# Mutating a helical minibinder against a methionine salvage dehydratase

The surface covered by this binder runs across a group of β-strands and onto neighboring helices and loops, mixing nonpolar side chains with many charged ones. It belongs to the methionine salvage pathway dehydratase of Dialister micraerophilus, and the sequence used may represent one domain. All structures and binding effects described here came from computation, not experiment.

Target sequence: MSFDTNANKRFSATYKISSNSYNEAKDIAFATALEQTVECPYSLIENTRIENTLLGNVESLEKISDNCFLATISYDSSICESECVGLLNTLFGNTSLKSNIRLEDISLTDEMYKIYKGPKFGREGIRKLCNIQNGPIFMSAIKPVGYNINELQNLVYKLAKGGCTIIKDDHNLINQSYAPFKERVKACVDALQRANSETGLNCIYVSNISADANEFEERAFLSQEMGVDAVMASAGLVGFPAIKKLAFDKKFNKPIFMHPALTGAWTLSDSCGISPYCYYGKLTRIMGADAVIFASYGGRFGFTKETCISVKKGTETEIGNLKKAFPVPSGGMKWQNFNDMVNTYGDDTIFLVGGALLTHGKDLCESTKFYVQKLSEASKNK

Starting binder, 63 residues: MQSFKEFHKEKAKEFRKILAEAKKKGASEEELKELTNKFIVELFEAYDKFKRERRREYRRRRR

This is the structural model for those sequences.
Amino acid sequence: MSFDTNANKRFSATYKISSNSYNEAKDIAFATALEQTVECPYSLIENTRIENTLLGNVESLEKISDNCFLATISYDSSICESECVGLLNTLFGNTSLKSNIRLEDISLTDEMYKIYKGPKFGREGIRKLCNIQNGPIFMSAIKPVGYNINELQNLVYKLAKGGCTIIKDDHNLINQSYAPFKERVKACVDALQRANSETGLNCIYVSNISADANEFEERAFLSQEMGVDAVMASAGLVGFPAIKKLAFDKKFNKPIFMHPALTGAWTLSDSCGISPYCYYGKLTRIMGADAVIFASYGGRFGFTKETCISVKKGTETEIGNLKKAFPVPSGGMKWQNFNDMVNTYGDDTIFLVGGALLTHGKDLCESTKFYVQKLSEASKNK
Amino acid sequence: MQSFKEFHKEKAKEFRKILAEAKKKGASEEELKELTNKFIVELFEAYDKFKRERRREYRRRRR
């Protein structure tokens, strides 16, 4: 199939190949095209219909630096049909085992975006829920794990009274015996509603629904029934197929926040794994997340500023008719760096502040008011 | 009408020149890596735009 064949019939992946030899990179690109599709010796399919339809096609291979090539490989959509598992296998299944190949980007067909519809709510839906038309959004979390129901609901109340727009469960809060899921979510929803009635604000509570496969959807729908405003899950823990199924279920009508737990094994290397642009920016959005939490520069997890900018670009780049998702940078967020952070990420960003807020002063409500005001000031100063 | 292969080859050539200039001016290995990652993202944005323009051209010829 020619390079200029209608790209709407074939989806593609672009891989960064670590090599200093064009011939080696060419052999690696062809081996990748074979591995991700037919996974057999080429001689078995040479001059067959399978070669002409299913074998991956190397559309381009270009050296971009001394040690780096980009290979774009296209795939016939029939290799994966409508199945998320098939898509992920073809994009980066066995090739994820290579130390010198990184998945940098993907491009699906317009027909595939009828299946992978993206965020149900996106930025506009989340803004409507929290009644914030413009500007950056302040978010925090209830922690630590080990607090009981009353301690956790008191944190929700104080954060919401202080004007914290989005309050999430810590990702470690699941169904521990000292704060069982059902009792925790109900108490946190009630505390939020009490604070909102007192302030007149539309703060929202995000429950953590990450769970084993037989519990995941039950926690999602129970959260919805109990009146949460949104849910949070980690694709690294529960898998993209489970997230996609929930996101596109017409009975589930709450925004989904994607948490980065366990995803660092995929995204930290520059030479293998999946680029943060692709994983956090595009894949989470394509699978239906309305917001994606990721490790910001300036924190303890080592993402560079340029990497973080790339994640934001992935959440908002034009992809078919998909809604934009919110980038949610976290880690290292403190009021002292808000001017820099807002300048980098812009106003269409949810800023997640954890430990710095919780240790700022003695009164969490007053600390939250201070942080909310400082974020607003940073937006106005840019 | 430029093909995808020609588009990619042209952009990669332009970037290799930019990278060479940065090396000549003393950019560190970290700065070169950051520049490369930035280029890769910009290439994907440009590729998406290129595909949209190709689709519009195709539709115009069928009308």

The binder's first helix lay along the target's Glu59 to Asp66, while its second crossed Glu104 to Ser107 and reached Tyr277 and Glu318. Each mutant was built from the working design, the best found up to that point, and compared with it.

## E34D

Glu34, in the binder's second helix, only grazed the target's Thr304 and Glu306. Shortening it to aspartate left predicted binding about the same, and the mutation was not kept. Asp34 still brushed Thr304, and the lost contact with Glu306 had probably been too faint to matter.

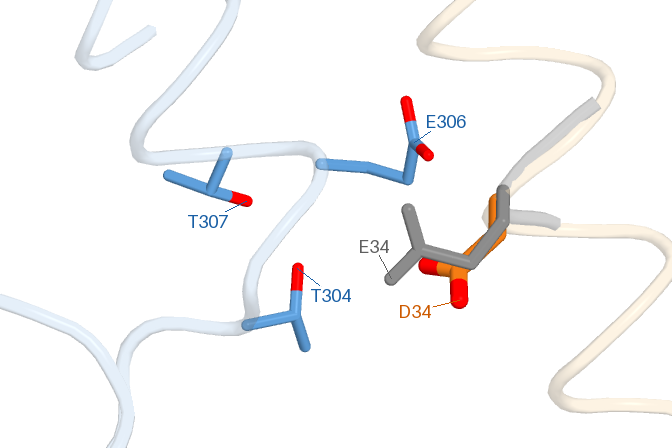
E34D near Thr304, Glu306 and Thr307, with the old side chain in gray, the new one in orange and target residues in blue. Dashes in these pictures mark polar contacts in a single prediction; the text follows the consensus of the predictions, so the two can differ.

## N37W

The binder's Asn37, about a turn further along, formed a hydrogen bond with the target's Asp270. Tryptophan here was predicted to impair binding and was rejected. The mutant could not be placed reliably on the target, so its contacts are unknown. A bulky indole may fit poorly where a small amide met a charged partner.

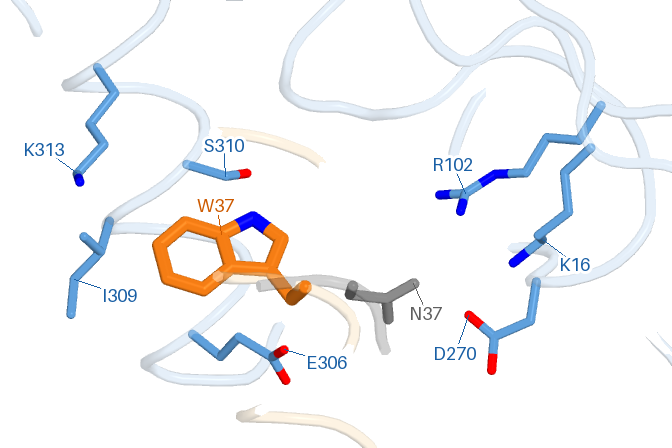
N37W with the target's Lys16, Arg102, Asp270, Glu306, Ser310 and Lys313.

## L43Y

Leu43, also in the second helix, made glancing contact with the target's Leu70. With tyrosine in its place, the binder was less likely to bind, by the model, so leucine stayed. The binding arrangement was too uncertain to interpret, although the larger, more polar ring might have disturbed packing within the binder or against the target.

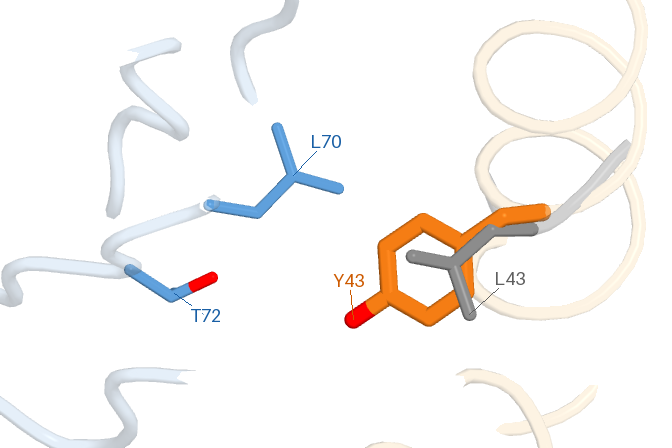
L43Y beside the target's Leu70 and Thr72.

## E34L

This mutant replaced the binder's Glu34, lightly touching the target's Thr304 and Glu306, with nonpolar leucine. The modelled interface neither improved nor deteriorated appreciably, and glutamate was retained. Leu34 rested more fully against both residues, and the binder's Lys51 met the target's Phe3. Covering this polar patch with a hydrophobic group apparently offered little.

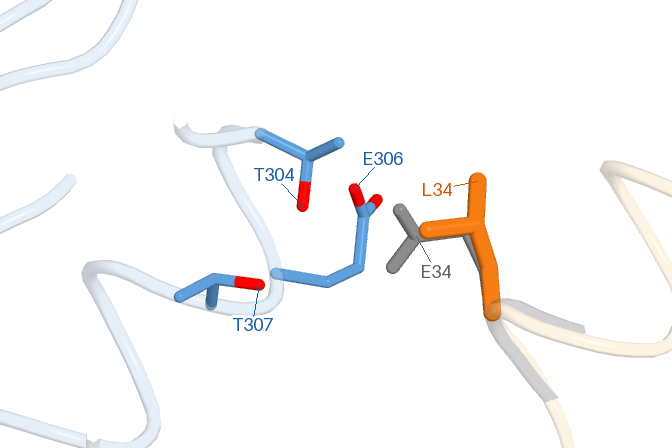
E34L with the target's Thr304, Glu306 and Thr307.

## S3T

Ser3, in the loop preceding the binder's first helix, skimmed the target's Asp4. Threonine made little difference to predicted binding and was set aside. It touched Asp4 just as lightly, as expected for a similar side chain at the interface's edge. New contacts from the binder's Tyr47 and Arg55 to the target's Phe3 and Asp110, respectively, brought no evident benefit.

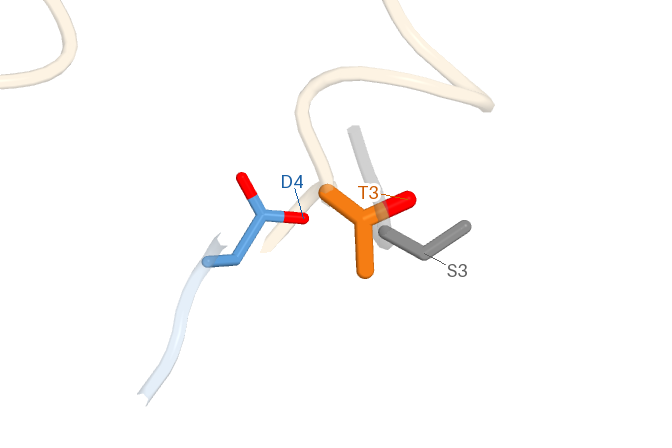
S3T next to the target's Asp4.

## K33R

Lys33 of the binder's second helix lay just within reach of the target's Asp270. The arginine mutant was about as likely to bind, by the model, and was not adopted. Arg33 leaned against Asp270, and the binder's Tyr47, Arg54 and Arg55 gained contacts elsewhere. Exchanging one positive group for another, without forming a salt bridge, probably changed the chemistry too little.

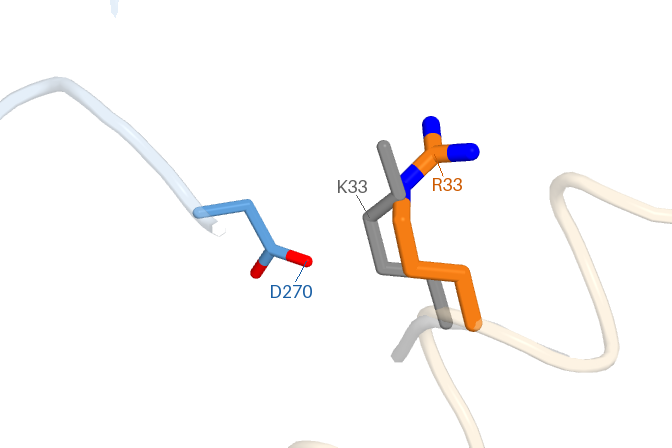
K33R and the target's Asp270.

## F44A

The binder's Phe44 sat in the middle of the second helix, against the target's Thr14, Glu104, Asp105 and Tyr277. Cutting it back to alanine was predicted to improve binding greatly, and this mutant became the working design.

Ala44 kept contact with Asp105 and Tyr277 only, and the binder's Val41 lost touch with the target's Lys313. Further along, however, the binder's Tyr47 settled against the target's Phe3 and Ser107, and its Lys51 hydrogen-bonded to the backbone of the target's Leu108. The phenyl ring may have propped the helix away from the surface, or shielded acidic groups from water without offering them a partner. A residue with many neighbors does not necessarily suit them.

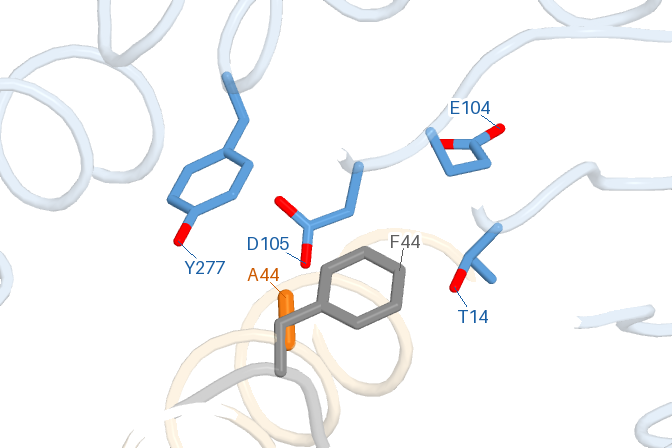
F44A among the target's Thr14, Glu104, Asp105 and Tyr277.

## N37D

In the working design, the binder's Asn37 hydrogen-bonded to the target's Lys16 as well as Asp270. Conversion to aspartate had no clear effect on predicted binding, so asparagine remained. Asp37 formed a salt bridge with Lys16 but brought its negative charge close to Asp270, and attraction and repulsion plausibly cancelled. The binder's Arg54 also paired with the target's Asp4. Together with N37W, this suggested that the site prefers a compact polar residue.

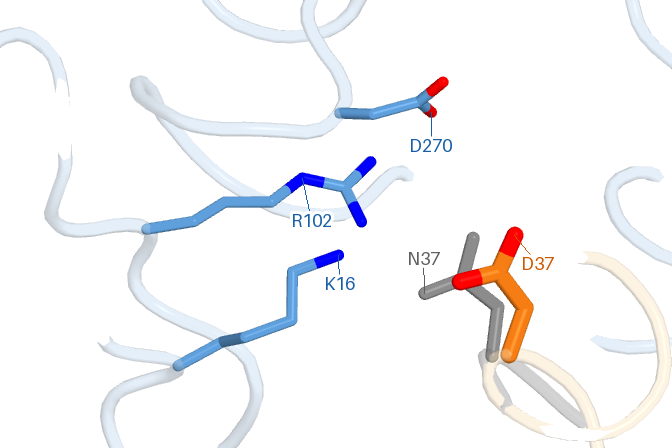
N37D with the target's Lys16, Arg102 and Asp270.

## Y47F

The binder's Tyr47 lay against the target's Phe3 and Ser107, and mutation to phenylalanine removed only its hydroxyl. The modelled interface improved, and Y47F joined F44A in the working design.

Phe47 kept the same neighbors. Elsewhere, the binder's Asp48 gained a hydrogen bond to the target's Ser107 and its Arg54 a salt bridge with Asp4, while its Glu45 lost a salt bridge with Lys313. The ring thus seemed sufficient for packing, and the hydroxyl may have been costly to remove from water.

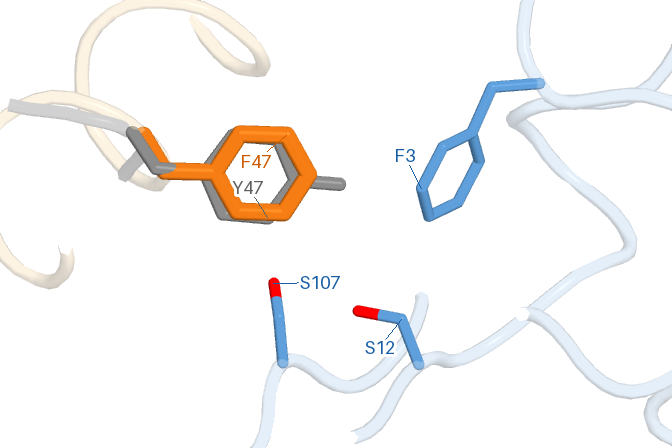
Y47F with the target's Phe3, Ser12 and Ser107.

## E34K

The binder's Glu34, still at the fringe of the target's Thr304 and Glu306, was reversed in charge. Predicted binding was essentially unchanged, and the mutation was dropped. Lys34 contacted Glu306 without forming a salt bridge. Since acidic, nonpolar and basic residues all fared alike, this position probably contributed little.

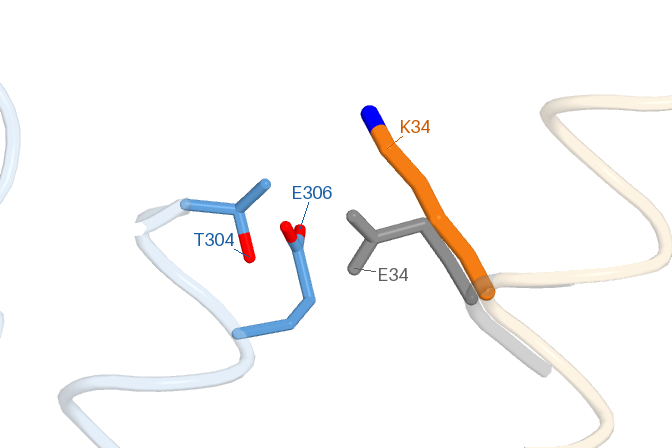
E34K near the target's Thr304 and Glu306.

## E14K

Glu14, in the binder's first helix, had no persistent contact with the target. The lysine mutant was predicted to bind about as tightly and was not carried forward. Lys14 found no steady partner either, which likely explains why its charge was unimportant.

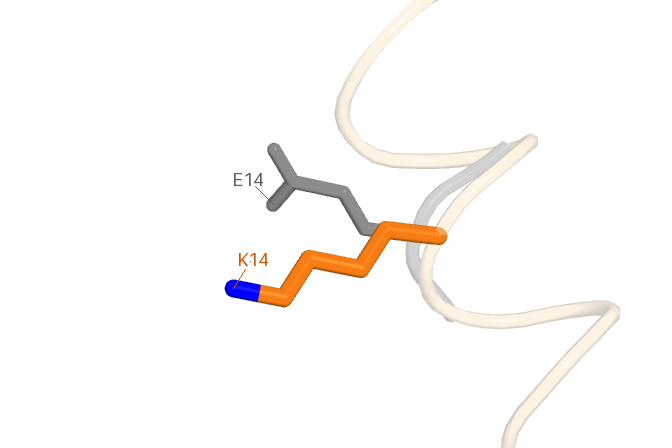
E14K, with no target residue near enough to be drawn.

## R16E

Arg16 of the binder's first helix hydrogen-bonded to the backbone of the target's Lys63 and lay against Ile64. Substituting glutamate left the modelled interface comparable overall, and arginine was kept. Glu16 made no lasting contact with the target, suggesting that the arginine's interactions were dispensable, perhaps because water could replace an exposed hydrogen bond.

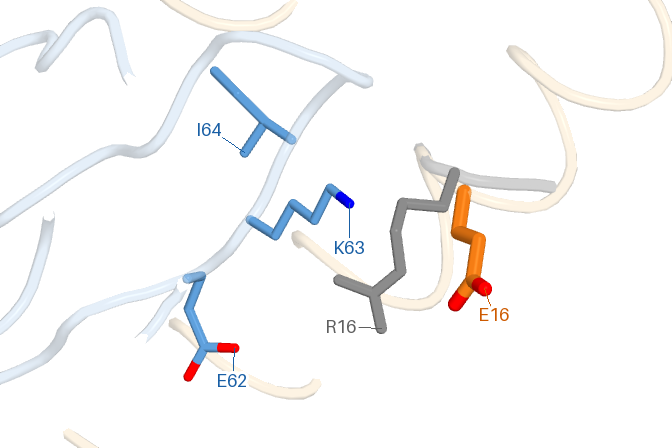
R16E beside the target's Glu62, Lys63 and Ile64.

## D48E

The binder's Asp48 formed a hydrogen bond with the target's Ser107 and a salt bridge with Lys282, while sitting near the like charge of Asp105. Lengthened to glutamate, it gave a binder predicted to bind more tightly, and the mutation was kept. Glu48 preserved both bonds and remained near Asp105, but also reached the target's Ile319. The extra methylene probably added packing and may have eased the geometry of the polar contacts.

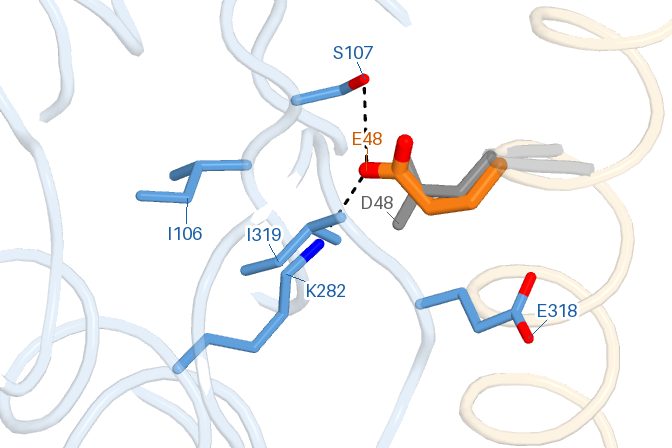
D48E with the target's Ile106, Ser107, Lys282, Glu318 and Ile319.

## The final design

The best design overall carried F44A/Y47F/D48E. By the model it was far more likely to bind than the starting design, and its interface was predicted with confidence.

Final sequence: MQSFKEFHKEKAKEFRKILAEAKKKGASEEELKELTNKFIVELAEAFEKFKRERRREYRRRRR

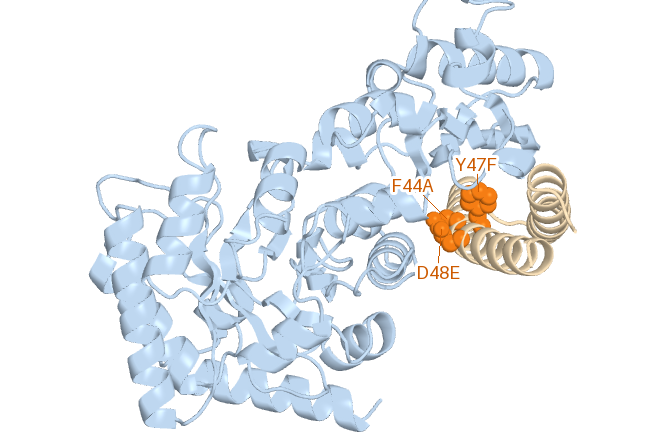
The final complex, with the target in pale blue, the binder in pale orange and the mutated side chains as orange spheres.

## What the target wants from a binder

The predictions favor a second helix with a small residue at position 44, facing the target's Asp105 and Tyr277, and an aromatic ring without a hydroxyl at 47, against Phe3 and Ser107. At 48 they favor glutamate, which pairs with the target's Lys282 and reaches Ile319. Position 37 suits a compact polar residue beside the target's Lys16 and Asp270.

Other modelled contacts were never tested by mutation. The binder's Phe15, Thr36 and Ile40 covered the target's Ile64, and its Phe4 met Phe3. Its Lys23, Arg52, Arg54 and Arg55 paired with the target's Asp66, Glu318, Asp4 and Asp110, respectively.

The substitutions tried at binder positions 3, 14, 16, 33 and 34 made little predicted difference. What the predictions argue against is excess bulk along the second helix: tryptophan at 37, tyrosine at 43 and phenylalanine at 44.